Engineer: The site on this Streptomyces barstar (barnase inhibitor) domain-containing protein combines a strand edge, nonpolar side chains and an acidic helix. How does a minibinder satisfy backbone hydrogen bonds, cover greasy surface and accommodate charge all at once?

The target sequence is: MTEHVLTLDLDGVTDKADLMDRCARHLELSDRFARNWDALAESLTGLPDGPESGPVLVVVRNWRRYAGARPEEWEIAQEVFASAADRTPALSVVLALGGSS

The starting binder is: DKNGEAVKYRFGLFRKMEELLRAALKIIVEEAKNEEEYEVIPVTKNEEKRKEMQEAIDKILKEILENQ

Modelled complex:
């Protein structure tokens, strides 16, 4: 498994605070990460650490509970990830469905 | 010539991203074997990028499933 595939596992996430904590841990964001949408967007664009470090693929799993509990927040989250990926050629993000045990 | 450099960089980046997709998809399929279904969806607002990624995902999934 390469270090360039990062799994963002949202199992048990039900609100924005949980989502931000999970992002910080699974994407190894700085302890100074401000835990808001703007900070997340900036942090995502920095994951590849520049074009010479190679591409990064983020795989988002087990997101359905959060999407159901907080549909408007989930829409914002998807927008943040999509915008970051579209601005950052070395970053791609996919959602994985069917995430069972 | 300037365009040539940018095109070469993006071409190389796409091929490496496809390798990452393949690695990730193999893991996703393996973890889903005891389950009924799975699906992988690109997260992007760029329709051209979404189409490219979806085609790569579909191609790789077919290859993996045919080898099962």
């Amino acid at each position: 498994m390469t270090e360039h595939v990062l799994t963002l596992d949202l199992d048990g996430v039900t609100d924005k605070a949980d989502l931000m904590d999970r992002c910080a841990r699974h994407l190894e964001l700085s302890d100074r990460f401000a835990r808001n949408w703007d900070a997340l967007a900036e942090s995502l664009t920095g994951l590849p650490d520049g074009p010479e470090s190679g591409p990064v693929l983020v795989v988002v799993r087990n997101w359905r509970r959060y999407a159901g509990a907080r549909p408007e927040e989930w829409e914002i989250a998807q927008e943040v990830f999509a915008s970051a990926a579209d601005r950052t050629p070395a970053l791609s993000v996919v959602l994985a469905l069917g995430g069972s045990s | 010539d300037k365009n040539g450099e940018a095109v070469k960089y993006r071409f190389g980046l796409f091929r490496k991203m496809e390798e990452l997709l393949r690695a990730a998809l193999k893991i996703i399929v393996e973890e889903a074997k005891n389950e009924e279904e799975y699906e992988v969806i690109p997260v992007t607002k760029n329709e051209e990028k979404r189409k490219e990624m979806q085609e790569a995902i579909d191609k790789i999934l077919k290859e993996i499933l045919e080898n099962q």

Analyst: All structures and binding effects here come from prediction, not from laboratory measurement. The binder's first helix lies across the target's P55 and L57, its short strand pairs with target L95, and the following loop meets target E79 and D86. Each round modifies the working design, meaning the best one so far.

Engineer: What does T44->V do in that loop?

Analyst: The predicted effect is neutral. Threonine donates a hydrogen bond to target D86, while valine, similar in shape but without a hydroxyl, rests against target A85 and D86. The new contact may offset the lost bond. T44 stays.

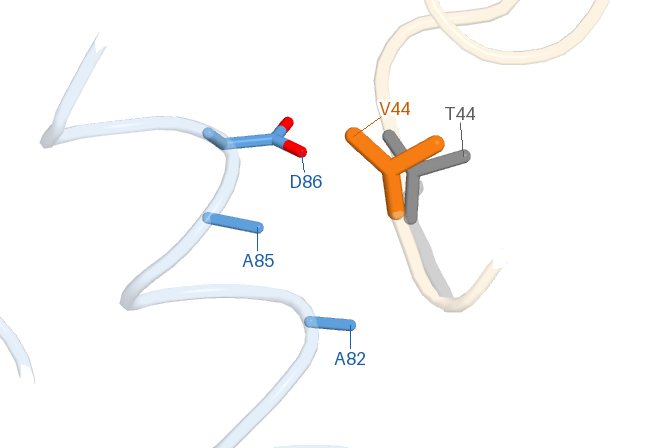
T44->V beside target A82, A85 and D86, with the old side chain gray, the new one orange and target residues blue. Throughout, dashed lines are the polar contacts of just the one model drawn; the text follows the consensus of the predictions, so the two can differ.

Engineer: And K45->A, next along the loop?

Analyst: Predicted binding is about the same. Alanine gives up lysine's packing and salt bridge with target E79 but retains the backbone hydrogen bond to target D86. The bridge seems to add little, as is common where water competes for the charges.

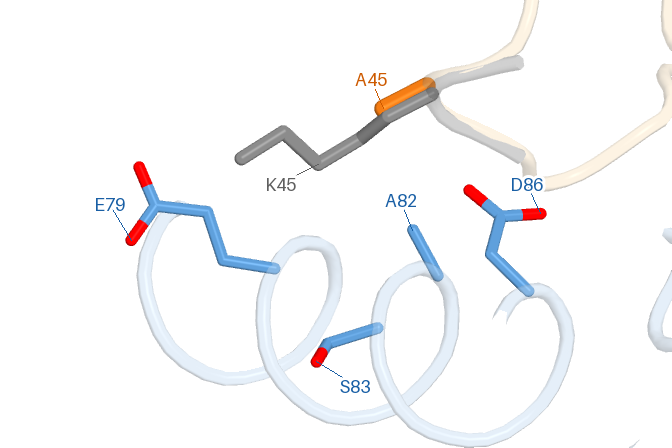
K45->A with target E79, A82, S83 and D86.

Engineer: What about I41->F in the binder's strand?

Analyst: It is computed to be neutral. Both residues pair through the backbone with target L95 and touch target L97. The ring also leans on L95, but binder E39 stops packing against L97, so the changes may cancel.

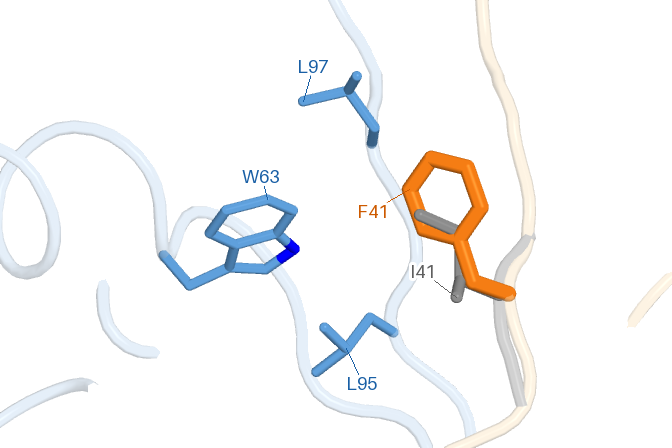
I41->F with target W63, L95 and L97.

Engineer: How does its strand neighbor respond to V40->I?

Analyst: The prediction hardly moves. Valine sits against target V94, and the longer isoleucine reaches target A96 as well. Meanwhile binder I41 loses its contact with target L97, which suggests that packing is merely redistributed.

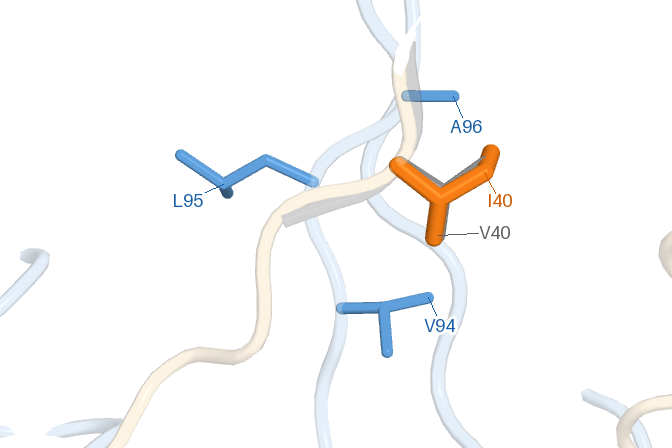
V40->I with target V94, L95 and A96.

Engineer: Suppose a round combines M17->R in the first helix, K45->T in the loop and M53->Q in the second helix.

Analyst: That design is predicted to bind far more weakly. M17 nestles against target P55, L57 and S92, whereas arginine only grazes target P89. Binder L21 also loses target L57, despite new contacts farther along the helix. T45 trades the bridge to target E79 for a hydrogen bond to target D86, and position 53 stays at the fringe. Placing a charge on a largely nonpolar patch is a plausible cause, but no substitution is isolated.

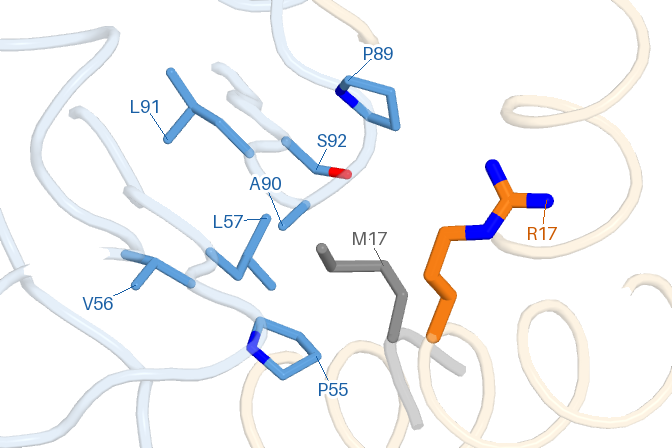
M17->R with target residues including P55, L57, P89 and S92.

Engineer: What of E37->T and K45->R in the loops flanking the strand, with I57->F in the second helix?

Analyst: The predicted effect is negative. Position 37 brushes target L97 and G98 either way. R45 keeps the backbone bond to target D86 but loses target E79, and F57 loses isoleucine's faint contact with target V94. Since alanine at 45 drops the same bridge harmlessly, its loss is an unlikely explanation alone. The bulky ring might disturb the binder's own packing, though the contacts don't settle it.

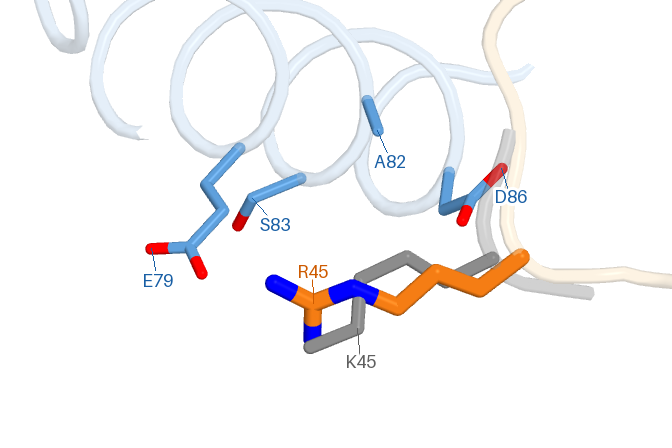
K45->R with target E79, A82, S83 and D86.

Engineer: And Y9->M, early in the first helix?

Analyst: Computed binding is essentially unchanged. Tyrosine lies against target P51, and methionine finds no lasting partner. Aromatic rings often suit proline, but this pairing appears dispensable.

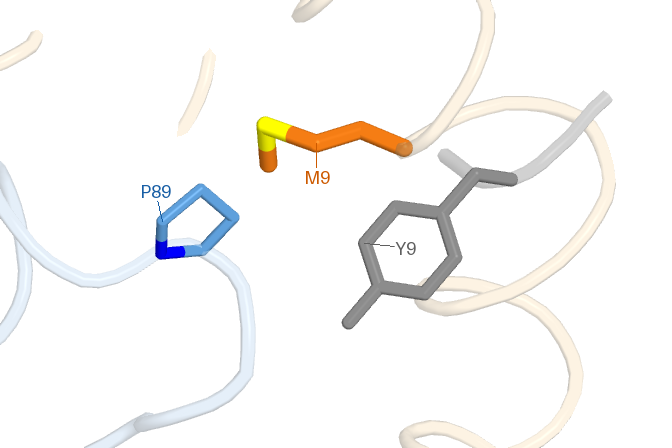
Y9->M near target P89, with the old binder superimposed on the new pose.

Engineer: What happens with L20->H and L21->Y in the first helix, plus M53->S?

Analyst: The combination is computed to be strongly unfavorable. L20 spans target H4, V5, P55, V56 and L57, and histidine lets go of V56 and L57. Y21 still meets target L57, while S53 loses methionine's light touch on target S92, V93 and V94. Each substitution adds polarity, so poorer nonpolar burial is a reasonable inference, though the blame cannot be divided.

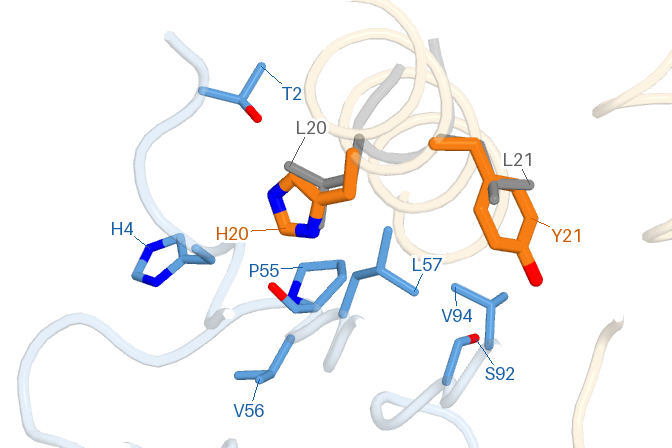
L20->H and L21->Y with target residues including H4, P55, V56 and L57.

Engineer: How about L13->F in the first helix, Y38->W before the strand and K49->G in the second helix?

Analyst: Together they have a neutral predicted effect. L13 contacts target P89, whereas phenylalanine only skims target P55. Either ring at 38 stays at the margin of target L97 and G98. Glycine removes K49's salt bridge with target D86 and its hydrogen bond to the backbone of target A85, so these look nonessential, unless the other changes compensate.

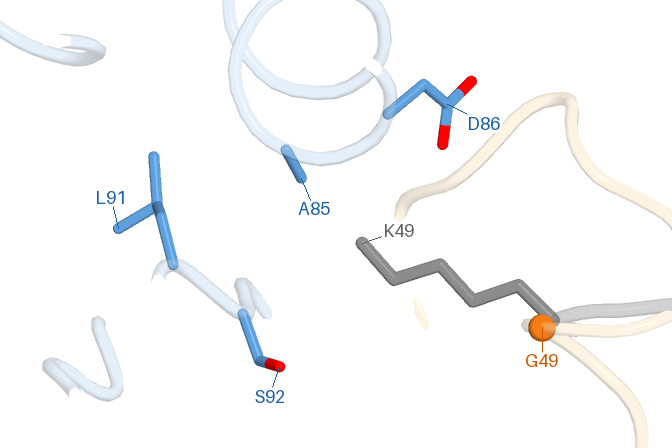
K49->G with target A85, D86, L91 and S92.

Engineer: And L20->M with E37->W and, just past the strand, V43->M?

Analyst: This variant is predicted to bind about as tightly as the working design. M20 keeps all of leucine's partners, although binder M17 loses target P55 and S92. W37 merely brushes target G99. M43 preserves the backbone bond to target V93 and the packing around target F81, V94 and L95, exchanging A82 for Q78. Positions 20 and 43 seem to accept another flexible, nonpolar shape.

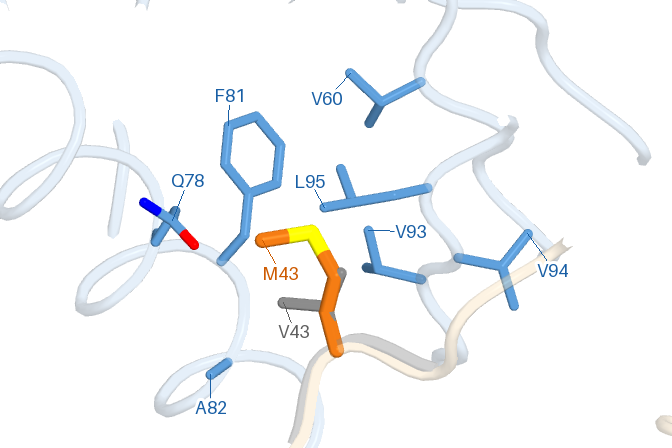
V43->M with target residues including Q78, F81, A82, V93 and L95.

Engineer: What does Y38->M do alone?

Analyst: It makes no appreciable difference to predicted binding. Methionine settles against target G98, which tyrosine only grazes. Glycine offers little surface to bury, which may be why closer contact earns nothing.

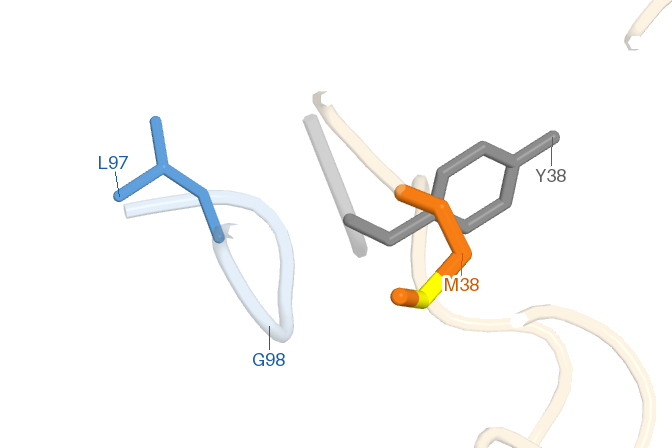
Y38->M with target L97 and G98.

Engineer: And K49->Q?

Analyst: The computed effect is neutral. Lysine's bonds to target A85 and D86 give way to a faint contact with target S92. As the round with glycine suggests, a positive charge seems unnecessary here.

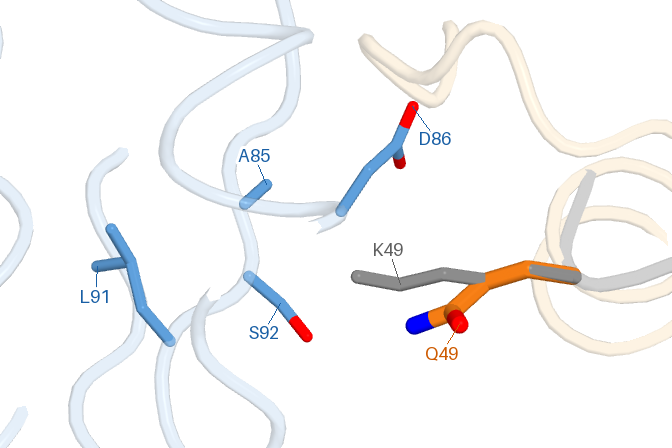
K49->Q with target A85, D86, L91 and S92.

Engineer: Back in the loop, what about T44->L?

Analyst: Predicted affinity stays level, so the working design is still the starting sequence. Like valine, leucine replaces the hydrogen bond to target D86 with packing against target A85 and D86. Nearby, binder K45 gains target S83 and binder I41 loses target L97. This looks like another even exchange.

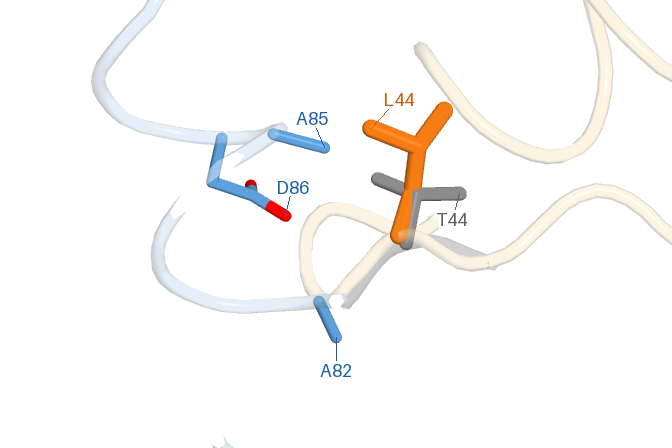
T44->L with target A82, A85 and D86.

Engineer: What does I41->V do in the strand?

Analyst: The design is predicted to bind more tightly, and V41 enters the working design. The backbone bond to target L95 persists, and the side chain now meets L95 as well as target L97. Phenylalanine reaches both without benefit, so the added contact cannot be the whole reason. Valine is compact and favors strands, and it may let the paired strands fit together more comfortably.

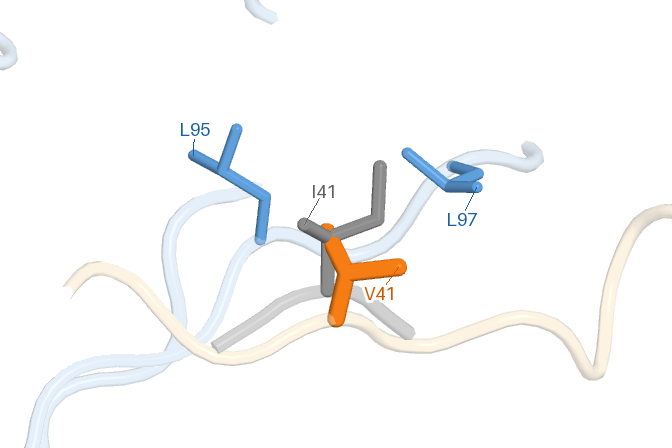
I41->V with target L95 and L97.

Engineer: On that background, how does T44->R fare?

Analyst: Its predicted effect is negative, so T44 remains. In place of threonine's hydrogen bond, arginine forms a salt bridge with target D86 and bonds to the backbone of target A85. Binder K49 loses those very interactions, although binder K45 and N46 gain contacts with D86. Arginine may simply displace lysine while crowding positive charge into the loop, a cost that valine and leucine would avoid.

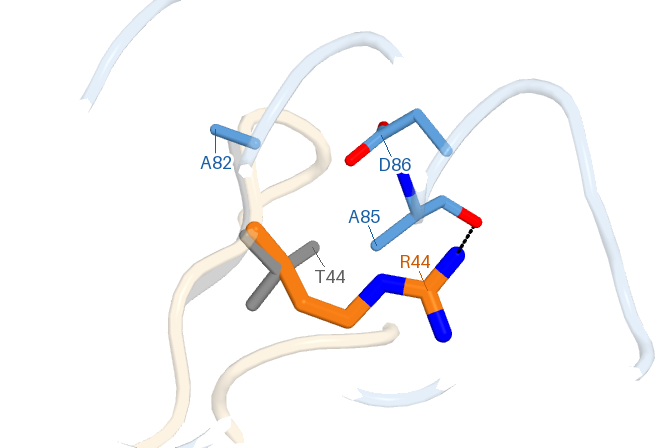
T44->R with target A82, A85 and D86.

Engineer: What about V41->I, with N46->S in the loop and E52->I in the second helix?

Analyst: That set is computed to be unfavorable and is not kept. I41 holds the backbone bond to target L95 but loses valine's packing against target L95 and L97. Position 46 only brushes target D86 before and after, and neither residue at 52 has a stable target partner. The reversal at 41 is the likeliest cause, given the earlier single substitution, though the others may contribute.

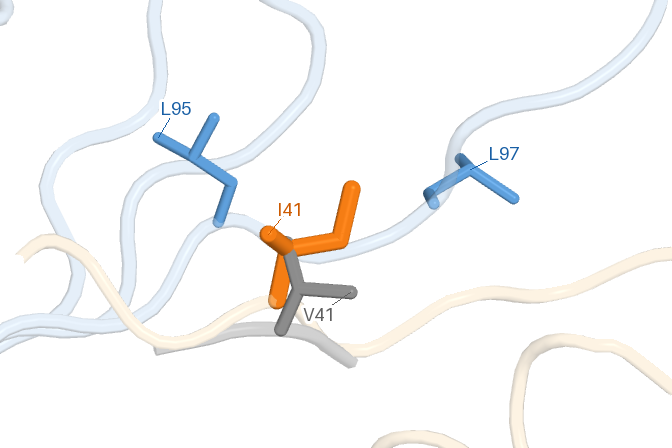
V41->I with target L95 and L97.

Engineer: And A23->I in the first helix, together with E37->D and M53->L?

Analyst: The predicted effect is positive, and all three join the working design. Alanine scarcely reaches target T2, whereas isoleucine rests against target V5. D37 keeps the contact that glutamate has with target G98 in the working design and adds a hydrogen bond to the backbone of target G99. L53 only skims target S92, and binder K49 gains a bond to the backbone of target L91. Wider nonpolar coverage and a better anchored loop could both help, but no single substitution can take the credit.

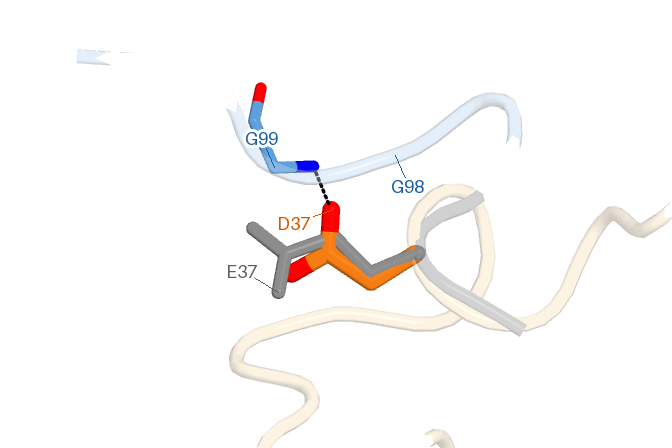
E37->D with target G98 and G99.

Engineer: Which design comes out best overall?

Analyst: The one carrying A23->I, E37->D, I41->V and M53->L. It is predicted to bind far more tightly than the start, and its interface is modelled with confidence.

Its sequence is: DKNGEAVKYRFGLFRKMEELLRIALKIIVEEAKNEEDYEVVPVTKNEEKRKELQEAIDKILKEILENQ

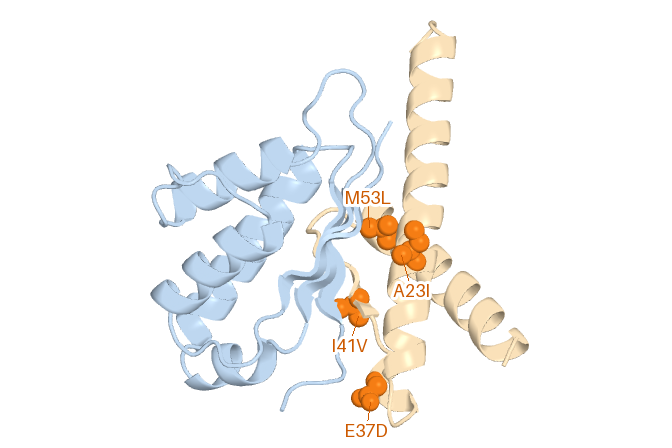
The final complex, with the target pale blue, the binder pale orange and side chains that differ from the start as orange spheres.

Engineer: So what does this target want from a binder?

Analyst: The predictions favor backbone pairing supported by nonpolar packing. Binder E39, V41 and V43 hydrogen bond to the backbone of target L97, L95 and V93, respectively. Valine is preferred over isoleucine or phenylalanine at 41, while 40 and 43 tolerate somewhat larger nonpolar side chains.

On the first helix, they favor nonpolar residues at 17, 20 and 21 over the target's P55 to L57 patch, with binder E31 bridging to target R61 farther along. Isoleucine at 23, aspartate at 37 and leucine at 53 are favorable as a group. The largest predicted losses come when polar or charged residues enter that helix face and position 53 together, so such combinations are best avoided.

Near the target's acidic helix, the salt bridges from binder 45 and 49 each appear optional, and 44 accepts threonine, valine or leucine but fares worse with arginine. The predictions favor a close strand fit and a covered nonpolar patch over extra positive charge.